The target is a response regulatory domain-containing protein from unclassified Candidatus Omnitrophota.

Target sequence: MNKILVIDDDQDLAEIIKAVLEYVGYSVLVSHEAKDGIIKAKEQKPDLILLDIVLPGMDGPEATKILKSENITKDIPVIFLTGLVSNEDTGSGLGSINIDGVEYQNIAKPFENEKLLEIIRSVLG

Starting minibinder: QDPEEILERVYRRFARRADNGDHVSVSALDFFEVFLEILKKSPKNRDLYREAKKVFEELKRRAR

Predicted complex (target, then binder):
């Protein structure tokens, strides 16, 4: 059973994303800040992390660096959720967000449910 | 998880937000429409759909 961790300080959005993903059969965890999200990633070992790039305190890129620095979490795929990214340039080439030379996929908010599910399926199989 | 419990949880959360006079982000409202479509397609959820739609319209009104 695939387990997804959602890290987003928008609690209403995170709870709807959780419900939609659970409705189609995923197990979903939610965190509203990066530090809590990292703890849950270590303890629960999700198969995928959906991570808001803009968070209060520790932001998405910082959290990703920590996740990738540790053996127990470094192999967990990360997809970023972004609220201010222009969508005309996303999806071309190797992805739209570079962190320490590594490219990550991102999904611009607001987004369609079917687009979110398509990207999740492509990463998880 | 029982699919009906999942749908009811979302409704209760957003009903509470509406009752409190809270604002909800545009992104959350756009995704709430997806939730409404799920309810609309399920005949056994018709009553919940009607209540959730009322909640959506209230929250959308405040977002202006």
């Amino acid at each position: 059973m695939n387990k997804i961790l959602v890290i987003d300080d928008d609690q209403d959005l995170a709870e709807i994303i959780k419900a939609v993903l659970e409705y189609v059969g995923y197990s979903v965890l939610v965190s509203h800040e990066a530090k809590d999200g990292i703890i849950k990633a270590k303890e629960q070992k999700p198969d995928l992390i959906l991570l808001d790039i803009v968070l209060p305190g520790m932001d998405g890129p910082e959290a990703t660096k920590i996740l990738k620095s540790e053996n127990i979490t470094k192999d967990i795929p990360v997809i970023f959720l972004t609220g201010l990214v222009s969508n005309e340039d996303t999806g071309s080439g190797l992805g739209s967000i570079n962190i320490d030379g590594v490219e990550y996929q991102n999904i611009a908010k607001p987004f369609e449910n079917e687009k979110l599910l398509e990207i999740i399926r492509s990463v998880l199989g | 998880q029982d699919p009906e419990e999942i749908l009811e949880r979302v409704y209760r959360r957003f009903a509470r937000r509406a009752d409190n006079g809270d604002h909800v982000s545009v992104s959350a409202l756009d995704f709430f429409e997806v939730f409404l479509e799920i309810l609309k397609k399920s005949p056994k959820n018709r009553d919940l759909y009607r209540e959730a739609k009322k909640v959506f319209e209230e929250l959308k009104r405040r977002a202006r």

All structures and binding effects described here are computed rather than measured.

In trial 1, the modeled complex suggests that F14→A loosens binding relative to the starting design, which remains the baseline. F14, on the binder's first helix, lies against target D12 and I16, and the alanine variant has no reliable pose. A methyl group probably cannot cover the surface the ring does.

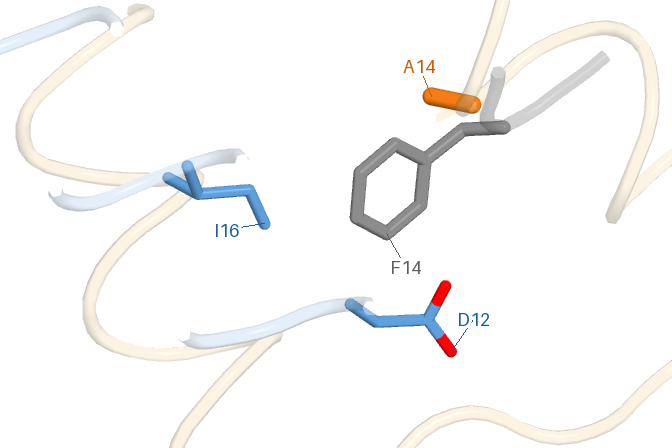
F14→A beside target D12 and I16, with the old side chain gray, the new one orange and target residues blue. The close-ups each come from a single predicted structure, whose polar contacts are dashed; the discussion ignores those that don't recur across predictions.

The P3→F + S27→A variant of trial 2 is predicted to bind less avidly than the baseline and is dropped. P3, early in the first helix, rests on target Y23, while S27, on the second helix, only grazes target L13, K109 and P110. The variant cannot be placed with confidence, and either mutation could be responsible.

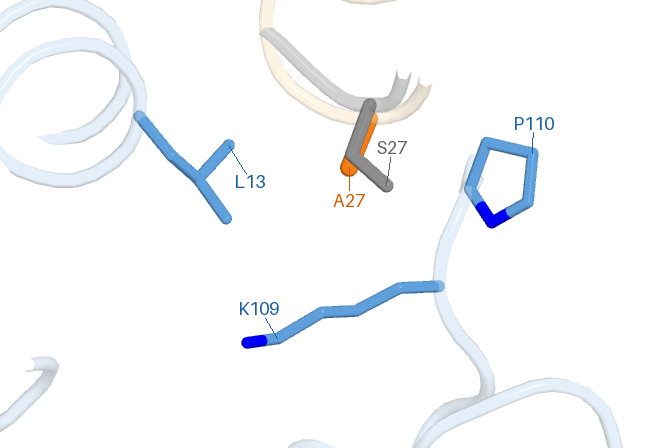
S27→A near target L13, K109 and P110.

In trial 3, V34→E leaves a stronger predicted binder and becomes the baseline. On the second helix, valine touches target V20 and N113, whereas glutamate keeps only N113. Binder V10 and F35 also come to rest on target I16. A polar side chain plausibly suits the neighboring asparagine, though the repacking may matter too.

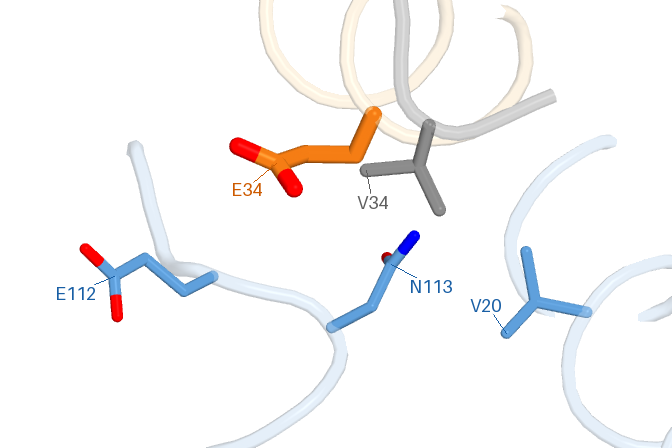
V34→E with target V20, E112 and N113.

Adding A28→L in trial 4 should make binding much weaker, so alanine stays. This second-helix residue sits against target D12 and L13, and with leucine no dependable pose emerges. The likely reason is too little room for a larger side chain.

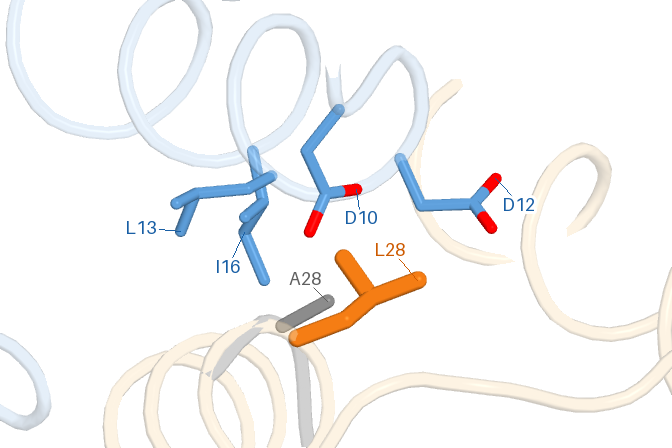
A28→L laid onto the baseline pose, with target D10, D12, L13 and I16.

In trial 5, A28→F + F31→I + E34→L appears highly detrimental to predicted binding and is discarded. Binder F31 normally reaches a largely hydrophobic target patch that includes L13, I16, V20 and F111, and E34 meets target N113. The variant's placement is uncertain. Crowding at position 28 would agree with trial 4, but the mutations are not separated.

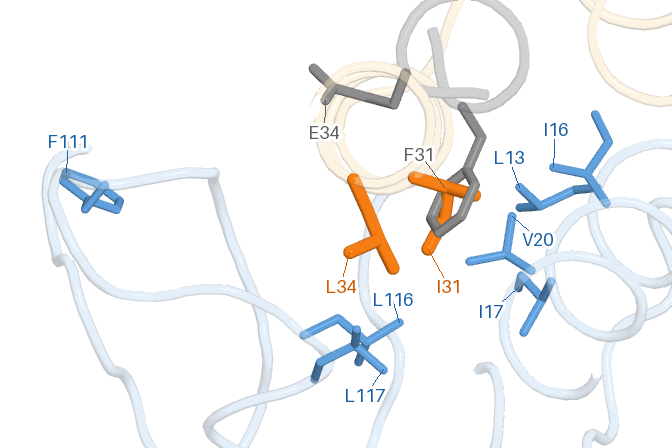
F31→I + E34→L with target L13, I16, V20 and F111.

For trial 6, the modeled complex suggests that L39→V tightens binding, and it is carried forward. Leucine, late in the second helix, has no stable target contact, but valine packs against target Y23. Binder I6 replaces L7 on that tyrosine, while S27 gains target L13 and F35 gains target A19. The shorter side chain may let the helices settle more closely on the target.

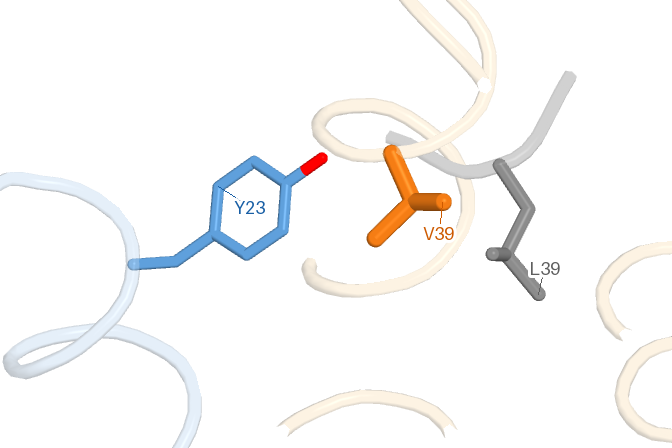
L39→V beside target Y23.

The F35→Y variant of trial 7 is expected to bind far less avidly than the baseline and is set aside. F35, on the second helix, covers target I16, A19, V20 and Y23, and the tyrosine version finds no convincing pose. With the surrounding side chains as they stand, the added hydroxyl may be hard to accommodate.

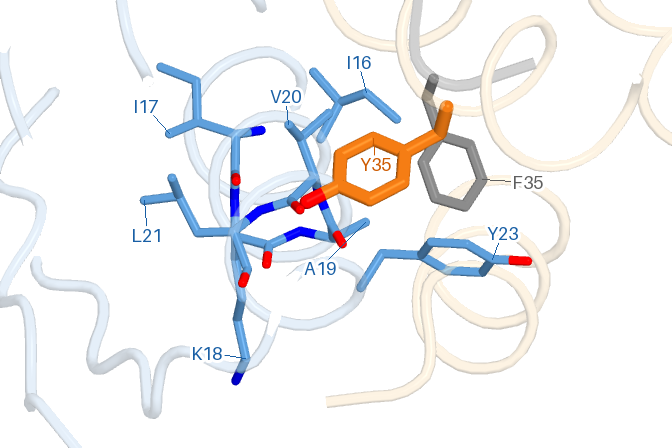
F35→Y laid onto the baseline pose, with target I16, A19, V20 and Y23.

In trial 8, F14→K + V24→Q + S25→K leaves a much weaker predicted binder, with no trustworthy pose, and is dropped. In the baseline, F14 covers target D12 and I16, while in the binder's loop V24 touches target D12 and S25 hydrogen-bonds to target D10. Lysines near these acids evidently do not make up for what is removed. Losing F14 probably contributes, given trial 1.

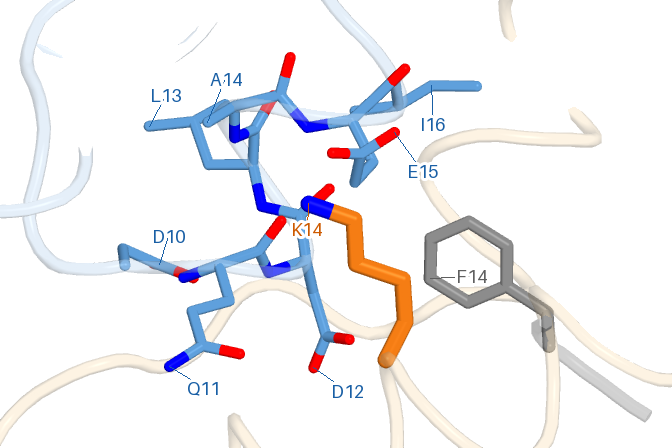
F14→K laid onto the baseline pose, with target D10, D12, E15 and I16.

Adding E34→D in trial 9 should make binding no different, and the baseline keeps glutamate. Both acids lie against target N113, suggesting that polar character matters more here than reach.

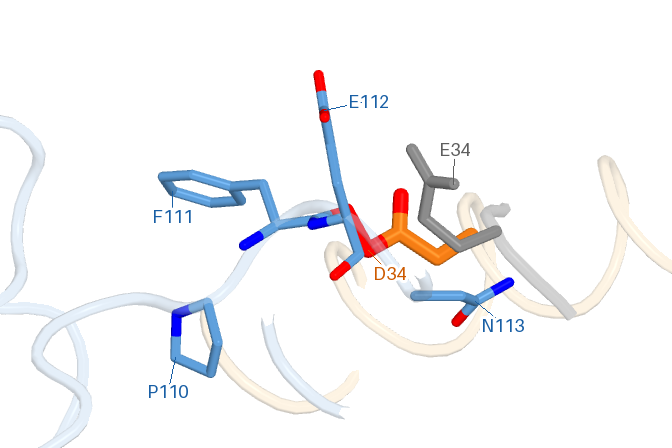
E34→D near target F111, E112 and N113.

In trial 10, D30→E appears inconsequential for predicted binding and is not kept. Either acid at this second-helix position touches target P110. The extra methylene finds no new partner, and proline offers no charge to pair with.

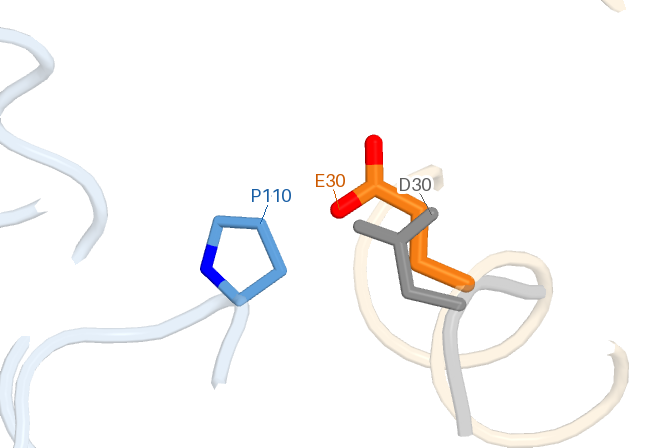
D30→E beside target P110.

For trial 11, the modeled complex suggests that D30→P loosens binding, so the baseline stands. Proline still meets target P110, and binder R9 gains a salt bridge to target E15. However, binder S27 loses target L13 and F35 loses target I16. Proline lacks a backbone amide hydrogen and may distort the second helix.

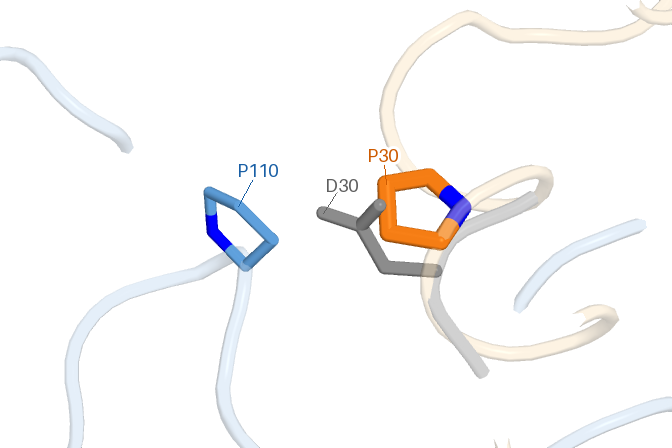
D30→P beside target P110.

The Q1→S + F31→Q variant of trial 12 is predicted to bind more avidly and becomes the baseline. Binder position 1 only brushes target E22 with either residue. Q31 keeps the phenylalanine's packing on target L13, I16 and F111, gives up I17, V20, N113 and L116, and hydrogen-bonds to the F111 backbone. Binder I38 gains target V20, while S27 loses target L13 and F35 loses target I16. Satisfying a backbone group beside the hydrophobic patch is a plausible source of the gain, although F31→Q is not tested alone.

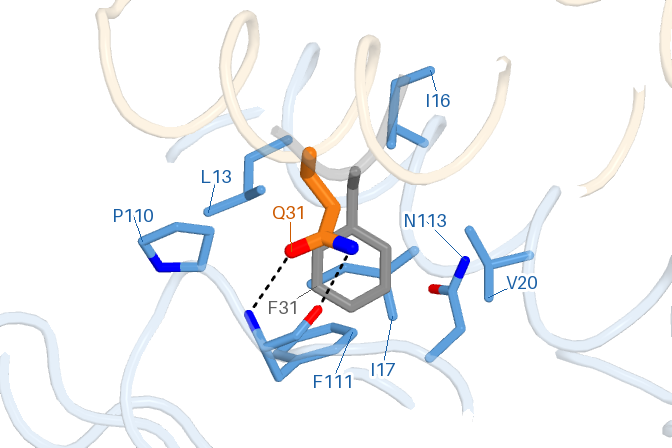
F31→Q with target L13, I16, V20, F111 and N113.

In trial 13, R17→Y + S42→Y leaves a weaker predicted binder and is discarded. On the first helix, R17 forms a salt bridge with target D12, which tyrosine replaces with packing and a hydrogen bond. Binder R13 and V24 also stop packing on that aspartate. Position 42, in a binder loop, makes only glancing contact with target Y23 either way, so the lost charge pair is the likelier cause.

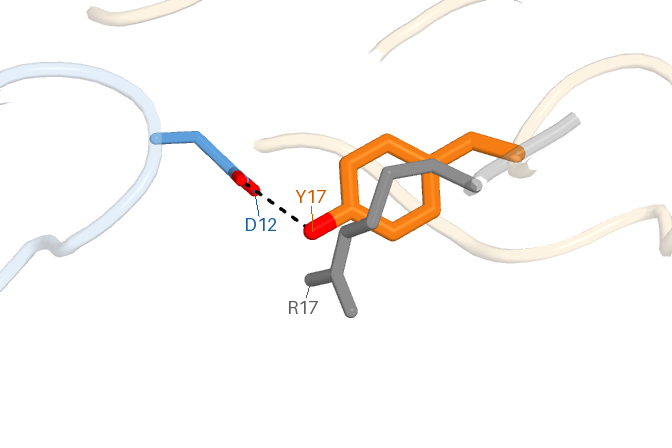
R17→Y beside target D12.

Adding R9→E + R13→Y + F35→Y in trial 14 should make binding much weaker, and none is carried forward. On the first helix, E9 abandons the arginine's salt bridge to target E22, and Y13 trades a salt bridge to target D12 for a hydrogen bond. Y35 leaves target A19, V20 and Y23 and merely skims I16 and N113, while binder V10, E34 and I38 also lose contacts. Removing positive charge opposite an acidic helix probably hurts, but F35→Y could account for much of the loss, as in trial 7.

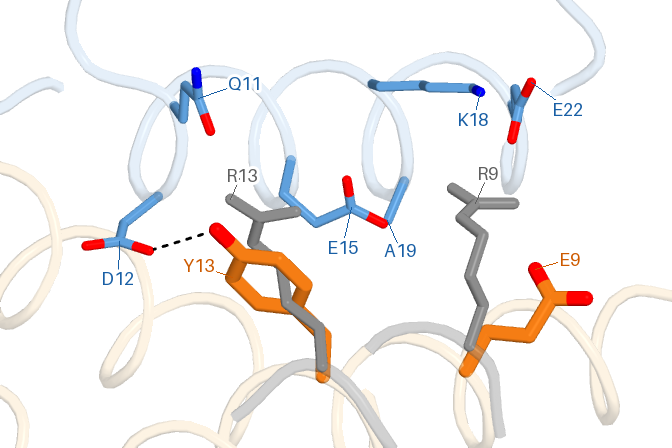
R9→E + R13→Y facing target D12, E15 and E22.

In trial 15, D30→F appears beneficial to predicted binding and joins the baseline. Aspartate touches only target P110, whereas the ring also reaches F111. Binder R13, R17 and S27 gain packing on target Q11, D12 and L13, respectively, though I38 loses target V20. Aromatic rings stack well on proline, which may explain why phenylalanine helps where a longer acid does not.

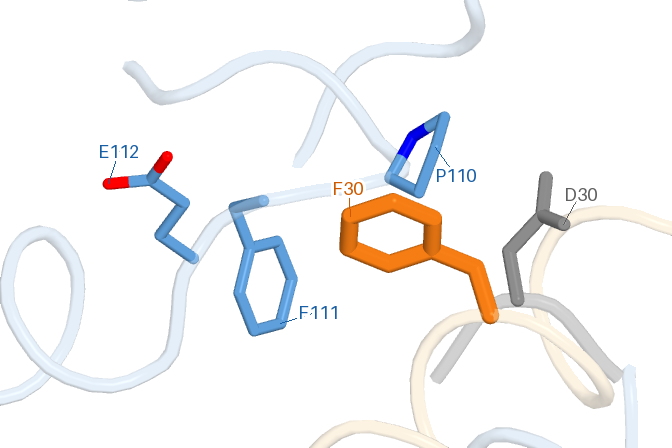
D30→F with target P110, F111 and E112.

For trial 16, the modeled complex suggests that R17→I + V24→Q + S25→N greatly loosens binding, and the set is dropped. I17 touches target D12 but cannot form a salt bridge, Q24 loses the valine's contact with it, and binder F14 slips off it too. N25 preserves the hydrogen bond to target D10. The loss therefore seems to center on target D12, echoing trial 13.

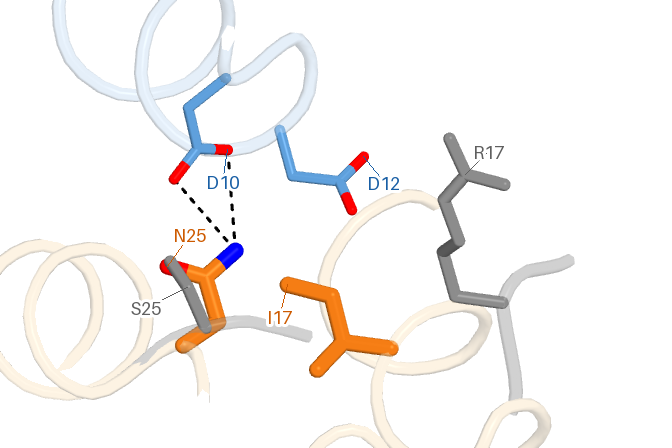
R17→I + S25→N near target D10 and D12.

The A15→K + F35→Y + I38→M variant of trial 17 is expected to bind more avidly and becomes the baseline. Position 15, on the first helix, has no lasting target contact before or after. Y35 keeps target A19 and V20 but releases I16 and Y23. On the second helix, M38 packs on target V20 and Y23, where isoleucine meets Y23 and N113. Binder S42 now packs against target Y23 and hydrogen-bonds to it. Flexible methionine may help accommodate the tyrosine, though other positions have also changed since trials 7 and 14.

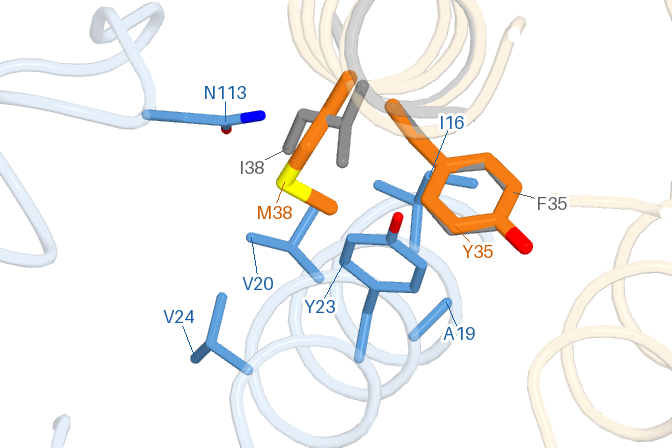
F35→Y + I38→M with target I16, A19, V20, Y23 and N113.

In trial 18, Y35→F leaves an equally good predicted binder, so the baseline retains tyrosine. Both rings cover target A19 and V20, and binder S42 loses its contacts with target Y23 at no apparent cost. The gain in trial 17 thus probably comes from I38→M, A15→K or both, with methionine the more direct candidate.

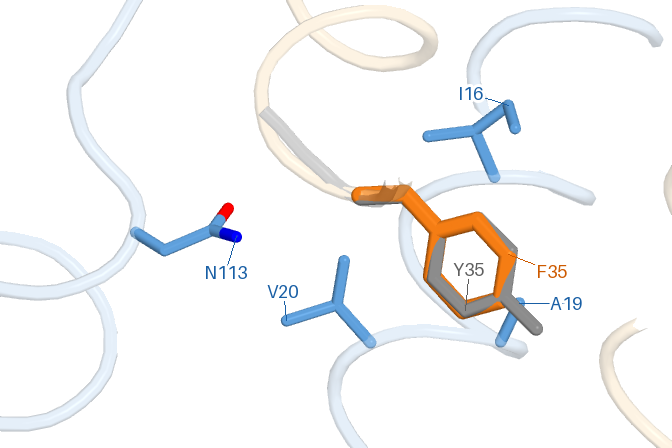
Y35→F with target I16, A19, V20 and N113.

The best design is that of trial 17, carrying Q1→S + A15→K + D30→F + F31→Q + V34→E + F35→Y + I38→M + L39→V. It has a confidently modeled interface and is predicted to bind far better than the starting design.

Final sequence: SDPEEILERVYRRFKRRADNGDHVSVSALFQFEEYLEMVKKSPKNRDLYREAKKVFEELKRRAR

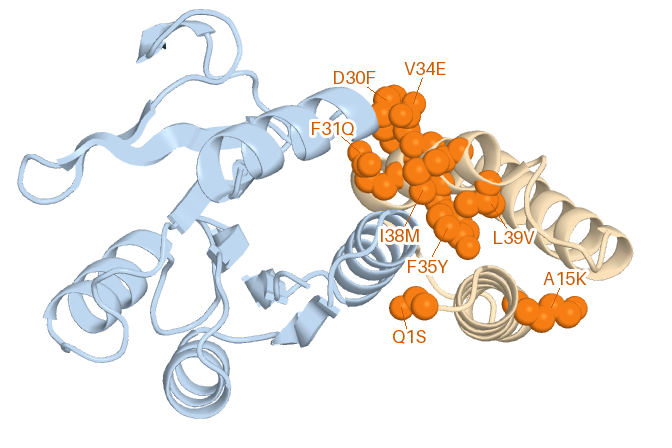
The final complex, with the target pale blue, the binder pale orange and side chains that differ from the start as orange spheres.

The predictions favor a binder that covers the hydrophobic face of the target's helix and pairs with the acids along it. That means a ring at binder position 14 over target I16, a small residue at 28, an aromatic at 35 over target A19 and V20, and methionine at 38 and valine at 39 toward target Y23. Arginines at 9, 13 and 17 meet target D12, E15 and E22, supported by binder V24 and S25 near target D12 and D10, although these positions are only tested in combinations.

Around target P110 to N113, the predictions favor phenylalanine at binder position 30, glutamine at 31 to hydrogen-bond with the target backbone, and either acid at 34. They disfavor shrinking 14, enlarging 28, placing proline at 30 and stripping the arginines. Phenylalanine is the safer choice at 35, since tyrosine is tolerated only in the background containing K15, F30 and M38.